The target was phosphoribosylformylglycinamidine synthase subunit PurQ.

Target sequence: MTARIGVVTFPGTLDDVDAARAARQVGAEVVSLWHADADLKGVDAVVVPGGFSYGDYLRAGAIARFAPVMDEVVAAADRGMPVLGICNGFQVLCEAGLLPGALTRNVGLHFICRDVWLRVASTSTAWTSRFEPDADLLVPLKSGEGRYVAPEKVLDELEGEGRVVFRYHDNVNGSLRDIAGICSANGRVVGLMPHPEHAIEALTGPSDDGLGLFYSALDAVLTG

Starting nanobody, numbered sequentially along its chain: DVQLVESGGGLVHPGGSLRLSCAASGRTSSIRSMGWFRQAPGKDREFVAAISWISGKTYYADSVQGRFTISRDNDKNSVYLQMNSLKPEDTAVYYCAAKTTVLKVSDEEEYAYWGRGTQVTVSS

Modelled complex:
Amino acid sequence: MTARIGVVTFPGTLDDVDAARAARQVGAEVVSLWHADADLKGVDAVVVPGGFSYGDYLRAGAIARFAPVMDEVVAAADRGMPVLGICNGFQVLCEAGLLPGALTRNVGLHFICRDVWLRVASTSTAWTSRFEPDADLLVPLKSGEGRYVAPEKVLDELEGEGRVVFRYHDNVNGSLRDIAGICSANGRVVGLMPHPEHAIEALTGPSDDGLGLFYSALDAVLTG
Amino acid sequence: DVQLVESGGGLVHPGGSLRLSCAASGRTSSIRSMGWFRQAPGKDREFVAAISWISGKTYYADSVQGRFTISRDNDKNSVYLQMNSLKPEDTAVYYCAAKTTVLKVSDEEEYAYWGRGTQVTVSS
């Protein structure tokens, strides 16, 4: 049985191609999910990539949550389907209410584009089960609005429930508690700002550390 | 490619100690973790210990926890396994291994590079 991973495509997206390549590299079948279609085409898991924009006046994440495909993604996530949001996709998951908190302007008010070290803080999610505990990942961070924020009570709940999934080793954007990524209460929805789909080939990228998320998703699909 | 050379094996009485060394050479910049596996005659090779190259975090099989200590010297591209309170059941060929992935350290198939092994014998 071949796992079928849906990759959401928005107008002008380039990272959907990279997410598709990452999923194929670990042996999954990739299904393109056009943002305007309310149909997940029977996929087993969904990736909401980043690298898209809807215009000068609105945040890409705020607009993307109203895409017809996202209604189906939310419903599927509520039924336990694994969902990964990367960069803008993380913003979309927060805007859709699948993950708490928000992403805002970097503390330095400038765009960050560099490779960052992350610590895997939880291996109990659908997207991290294949990592060694506390693994150190080298992945690209490319964002101007990558600062994770939430009310203190929400941060305490995330910590207490083990829902911080990735932390920055060196926090360059001012994300609260060094949070680079979090999960939903059931651990099947994960969002992160850095780009694991750009860390899949050690010879041509910063690392292949990002493959672990996609290998983990295969395990989650096959077990259930 | 990465080459791994183990040393420090030998014969020791129960309760004794040995220190294994493993030196890595070649394209060592790709190494994320190094560790030790062992194989007793007629048994499957099993995980013993590993250490992260970046953070220095250590991992141990339950059977050696508290008795064995893994350490590293990144400047020399080397790892060491201090084995204390040795028991006859620790008798095995010990293999140094290097992993270029961040996946679980206990999974033998994740290790791309292997040494030739060094014999450790614990007997009366």

Every structure and every effect on binding described here was computed, not measured.

## Round 1: R27Y

The first replacement was R27Y, in the nanobody's CDR1, and it was predicted to be harmless. Neither the arginine nor the tyrosine kept up any contact with the target, which probably explains why trading a charge for an aromatic ring mattered so little. The starting design stayed in place.

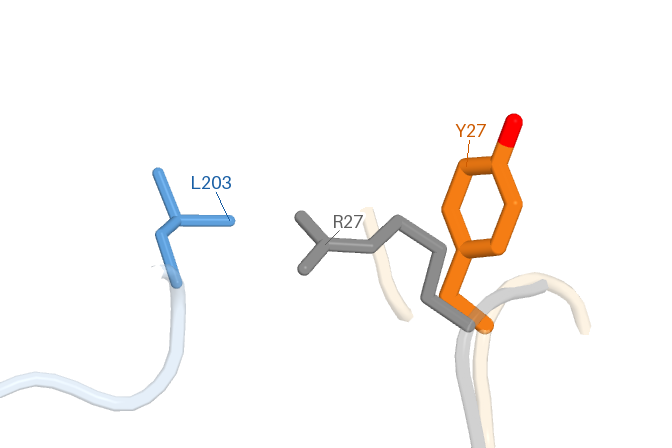
R27Y is shown with target L203, with the old side chain in gray, the new one in orange and the target in blue. In every panel, a dashed line is a polar contact in that particular model; some don't hold up in repeat predictions, and the text doesn't count them.

## Round 2: R32Q and V102I

Next came R32Q in CDR1 with V102I in CDR3, and the pair ranked far worse. R32 had formed a salt bridge with target D209. V102 had nestled against target F131, L137 and D209, its backbone hydrogen-bonded to that of E132. The variant could not be placed reliably. Lost charge or crowding by the larger isoleucine could have been responsible, and both replacements were dropped.

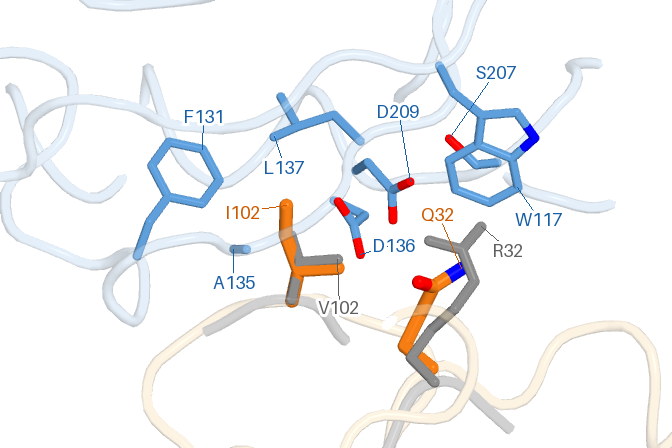
R32Q and V102I appear among target residues including W117, F131, L137 and D209.

## Round 3: K57F and K104Y

With K57F in CDR2 and K104Y in CDR3, the nanobody was far less likely to bind, by the model. K57 had made a salt bridge with target D134, while K104 had hydrogen-bonded to the backbone of target S129 and R130. No trustworthy pose emerged. Removing two positive charges near an acidic surface was a plausible cause, and the starting design remained the best design so far.

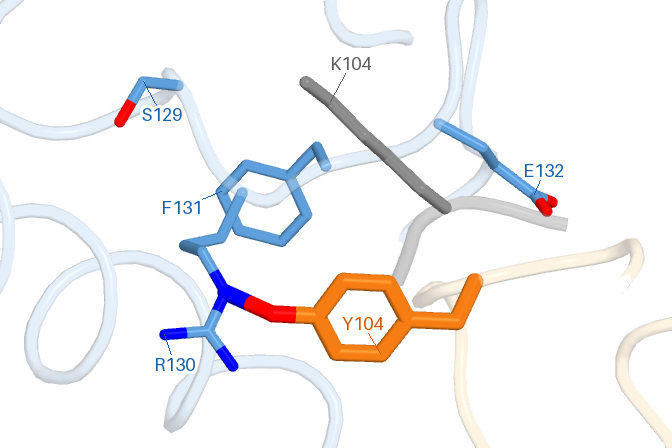
K104Y is drawn with target S129, R130, F131 and E132.

## Round 4: S55N and Y59Q

Two CDR2 replacements, S55N and Y59Q, came out ahead in the prediction and were carried forward. Curiously, both gave up contacts. S55 had hydrogen-bonded to target D136, whereas N55 only grazed R119, D136 and H169. Y59 had leaned on target E132 and bonded to the backbone of P133, whereas Q59 made no lasting contact.

The benefit may have come from their neighbors. Binder R32 and S52 gained hydrogen bonds to target D136, and binder I54 reached target H169, although other contacts disappeared, including binder E110's salt bridge with target R130.

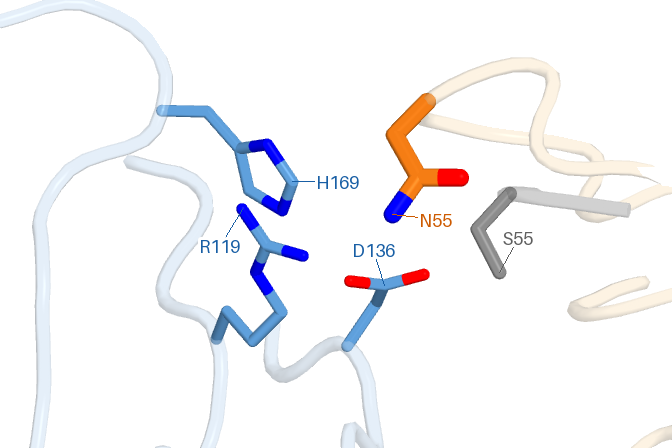
S55N is shown with target R119, D136 and H169.

## Round 5: I54V

Trimming a CDR2 side chain with I54V left the ranking about the same. Valine lay against target W117, D136 and H169 just as isoleucine had, so the extra carbon seemed dispensable. Elsewhere, binder K99 lost a salt bridge with target E132. The replacement was not kept.

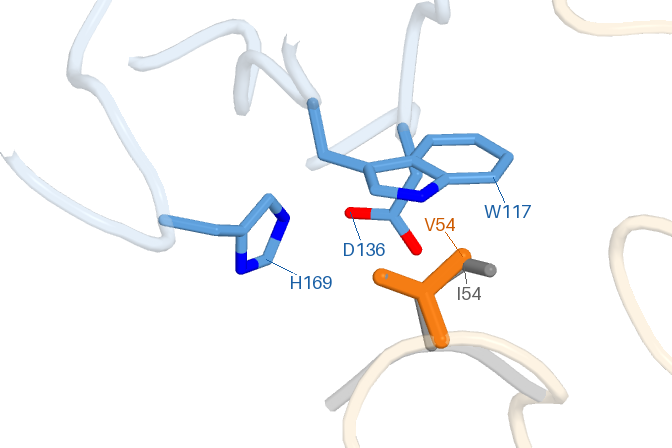
I54V appears with target W117, D136 and H169.

## Round 6: S52R

S52R, also in CDR2, was predicted to be helpful. Serine had offered target D136 a hydrogen bond. Arginine made a salt bridge there instead, and also rested against target D134 and hydrogen-bonded to its backbone. A long, positive side chain apparently suited this pair of aspartates, and the variant became the best design so far.

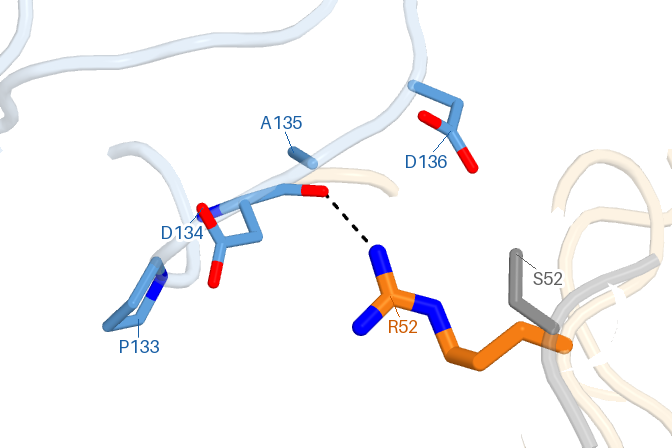
S52R is drawn with target P133, D134, A135 and D136.

## Round 7: R32N, V102W and K104D

For R32N, V102W and K104D together, the predicted effect was strongly negative. By now R32 touched target W117 as well as D136 and D209, V102 still sat against target F131 and L137, and K104 ran along target S129 to F131. The model found no convincing arrangement for the variant, which was discarded. A lost salt bridge, a bulky tryptophan and an added negative charge were all reasonable suspects.

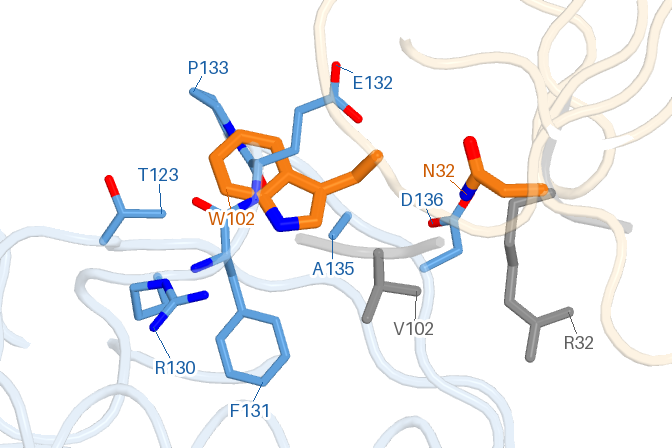
V102W and R32N are laid onto the earlier design's pose, with target residues including F131, E132 and D136.

## Round 8: K104T

On its own, K104T in CDR3 was predicted to be harmless. Threonine preserved the backbone-to-backbone hydrogen bond with target R130. It gave up lysine's bond to target S129 and its packing against F131, but bonded to the F131 backbone. This suggested that the main chain mattered more here than the positive charge. The best design so far kept its lysine.

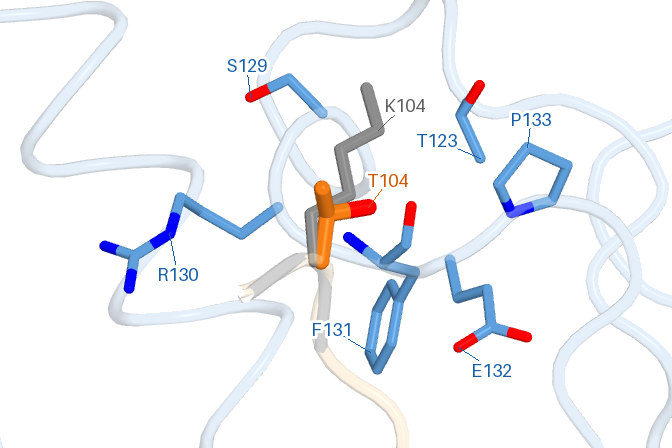
K104T is shown with target residues including S129, R130 and F131.

## Round 9: L103Q and K104F

The adjacent CDR3 replacements L103Q and K104F came out far behind in the prediction and were dropped. L103 had packed against target R130, F131 and Y215, beside K104's backbone hydrogen bonds. The new pose was too uncertain to interpret. Polar glutamine may have been a poor partner for those aromatic rings, although the phenylalanine could also have contributed.

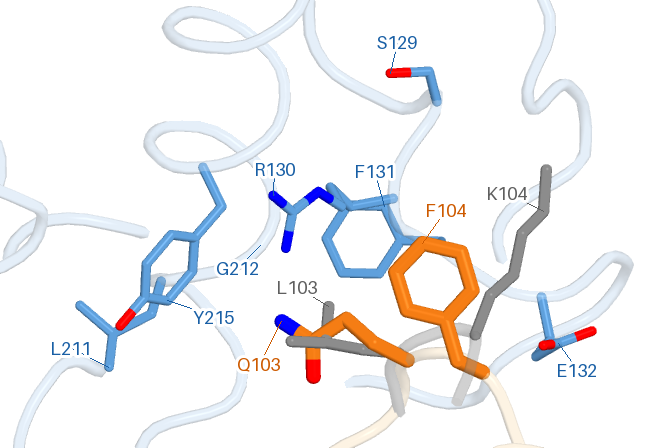
L103Q and K104F appear with target residues including R130, F131 and Y215.

## Round 10: I54N

Back in CDR2, I54N ranked worse than the best design so far. Asparagine still touched target W117 and D136, and it hydrogen-bonded to H169 where isoleucine had simply packed. Why would a new hydrogen bond not help? Probably it could not repay the cost of taking an amide out of water and losing a hydrophobic partner for the tryptophan. Isoleucine stayed.

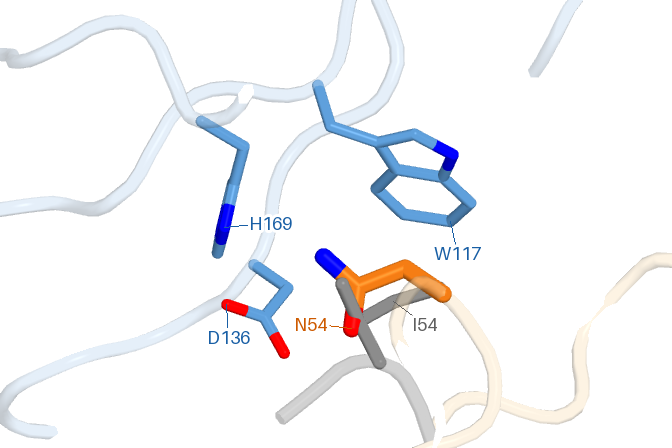
I54N is drawn with target W117, D136 and H169.

## Round 11: R52N, I54T and K104Y

The combination of R52N, I54T and K104Y was predicted to be harmful. N52 hydrogen-bonded to target E132 but lacked arginine's hold on D134 and D136. T54 merely brushed target D136, losing W117 and H169. Y104 kept the backbone bond to target R130 and added a hydrogen bond to D219. The CDR2 losses may have outweighed the new bonds, though no single replacement could be blamed, and none was kept.

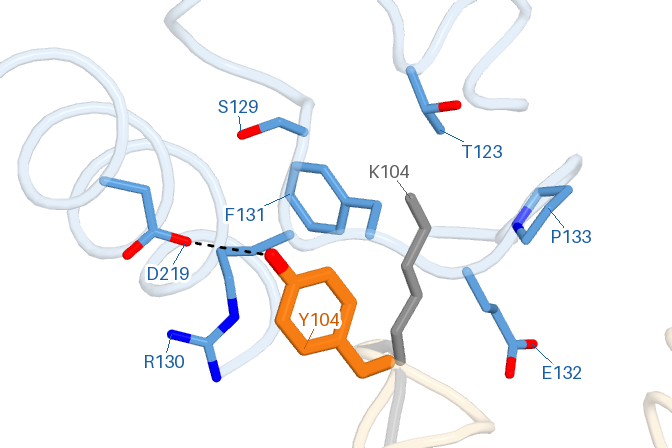
K104Y is shown with target residues including R130, F131 and D219.

## Round 12: R32K and R52H

Exchanging two arginines through R32K and R52H made the nanobody less likely to bind, by the model. K32 retained the salt bridge with target D209 but lost W117 and the D136 backbone. H52 made only a hydrogen bond to target D136, leaving D134 behind. Arginine's broad, charged tip seemed to serve several partners at once, and both arginines were retained.

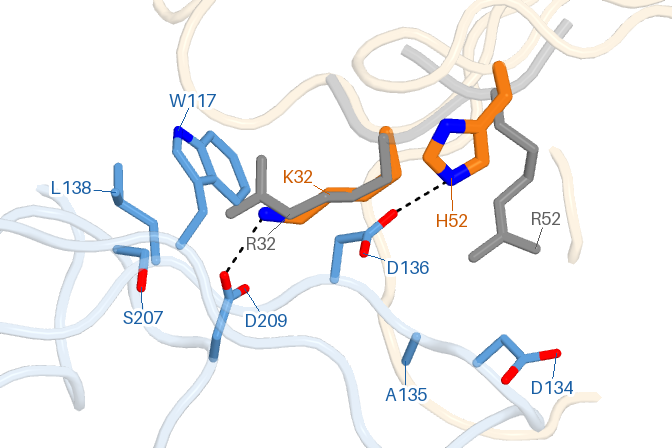
R32K and R52H appear with target residues including W117, D134, D136 and D209.

## Round 13: L103N, K104R and E110N

In CDR3, L103N, K104R and E110N together ranked far worse and were set aside. E110 had sat near the like-charged target E132, so neutralizing it might have eased a repulsion, and K104R preserved a positive charge. Yet the model could not settle on a pose. Losing leucine's packing against target R130, F131 and Y215 was a plausible cause, as in round 9, but was not tested alone.

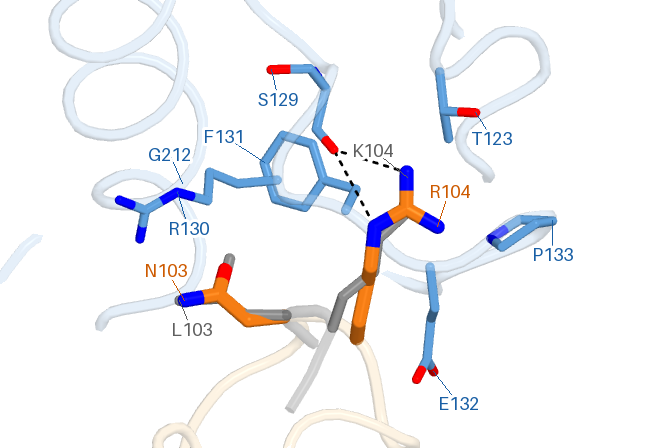
K104R and L103N are drawn with target residues including S129, R130, F131 and E132.

## Round 14: I54R, K99R and V102G

I54R in CDR2 joined K99R and V102G in CDR3, and the predicted effect was negative. R54 still lay against target W117 and D136 but lost H169, while R99 maintained lysine's salt bridge with target E132. G102 kept the backbone bond to target E132, but had no side chain to set against F131, L137 and D209. Lost hydrophobic packing may have explained the result, and the best design so far was unchanged.

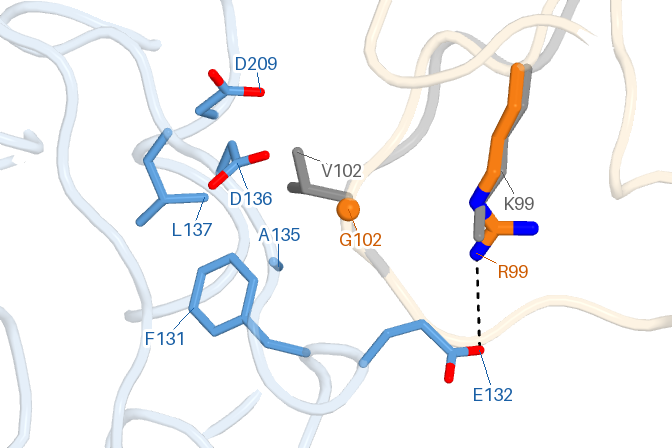
V102G and K99R are shown with target residues including F131, E132, L137 and D209.

## Round 15: I54V, N55S and K99R

With I54V, N55S and K99R, the nanobody came out ahead in the prediction, and all three were kept. V54 preserved the contacts with target W117, D136 and H169, and S55, like the asparagine before it, only skimmed the target. R99 held the salt bridge with target E132 and now packed against that residue too. Since I54V had been neutral earlier, this added packing was an attractive explanation, but the replacements shared the credit.

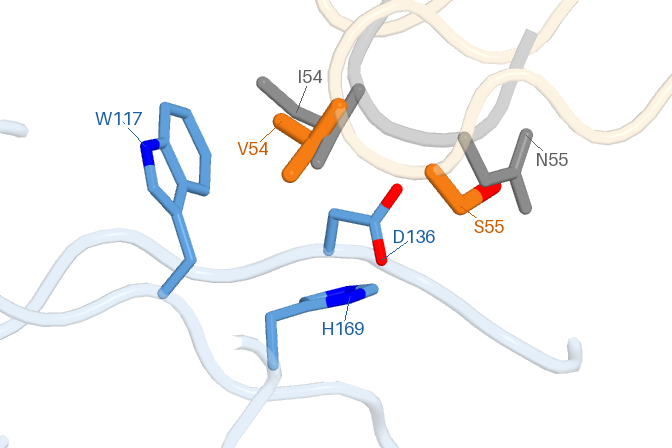
I54V and N55S appear with target W117, D136 and H169.

## What this target wants from a binder

The round 15 design was the best overall. It differed from the start by S52R, I54V, Y59Q and K99R, ranked far better, and had a confidently predicted interface.

Final sequence: DVQLVESGGGLVHPGGSLRLSCAASGRTSSIRSMGWFRQAPGKDREFVAAIRWVSGKTQYADSVQGRFTISRDNDKNSVYLQMNSLKPEDTAVYYCAARTTVLKVSDEEEYAYWGRGTQVTVSS

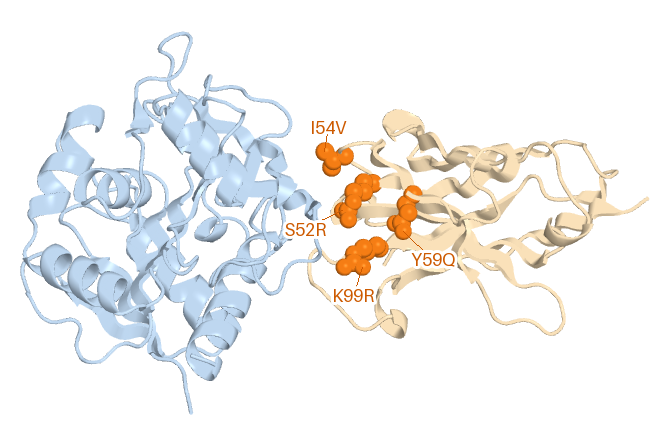
The whole final complex is shown with the target in pale blue, the binder in pale orange and the side chains that differ from the start as orange spheres.

So what did the predictions favor? First, they favored long, positive side chains facing the target's acidic residues. In the final model, binder R32 paired with target D209, binder R52 and R99 with target E132, and binder K57 with target D134. R52 had changed salt-bridge partners along the way, and also bonded to the backbone of target P133 and D134.

Second, they favored modest hydrophobic side chains: valine or isoleucine at binder position 54 against target W117 and H169, valine at 102 against target F131 and L137, and leucine at 103 against target F131 and Y215. Backbone hydrogen bonds from binder positions 102 and 104 to target E132 and R130 completed the fit, with either lysine or threonine acceptable at 104.

The predictions argued against asparagine at 54 and, with less certainty because the replacements came in groups, against giving up the arginines at 32 and 52, resizing V102 or making L103 polar.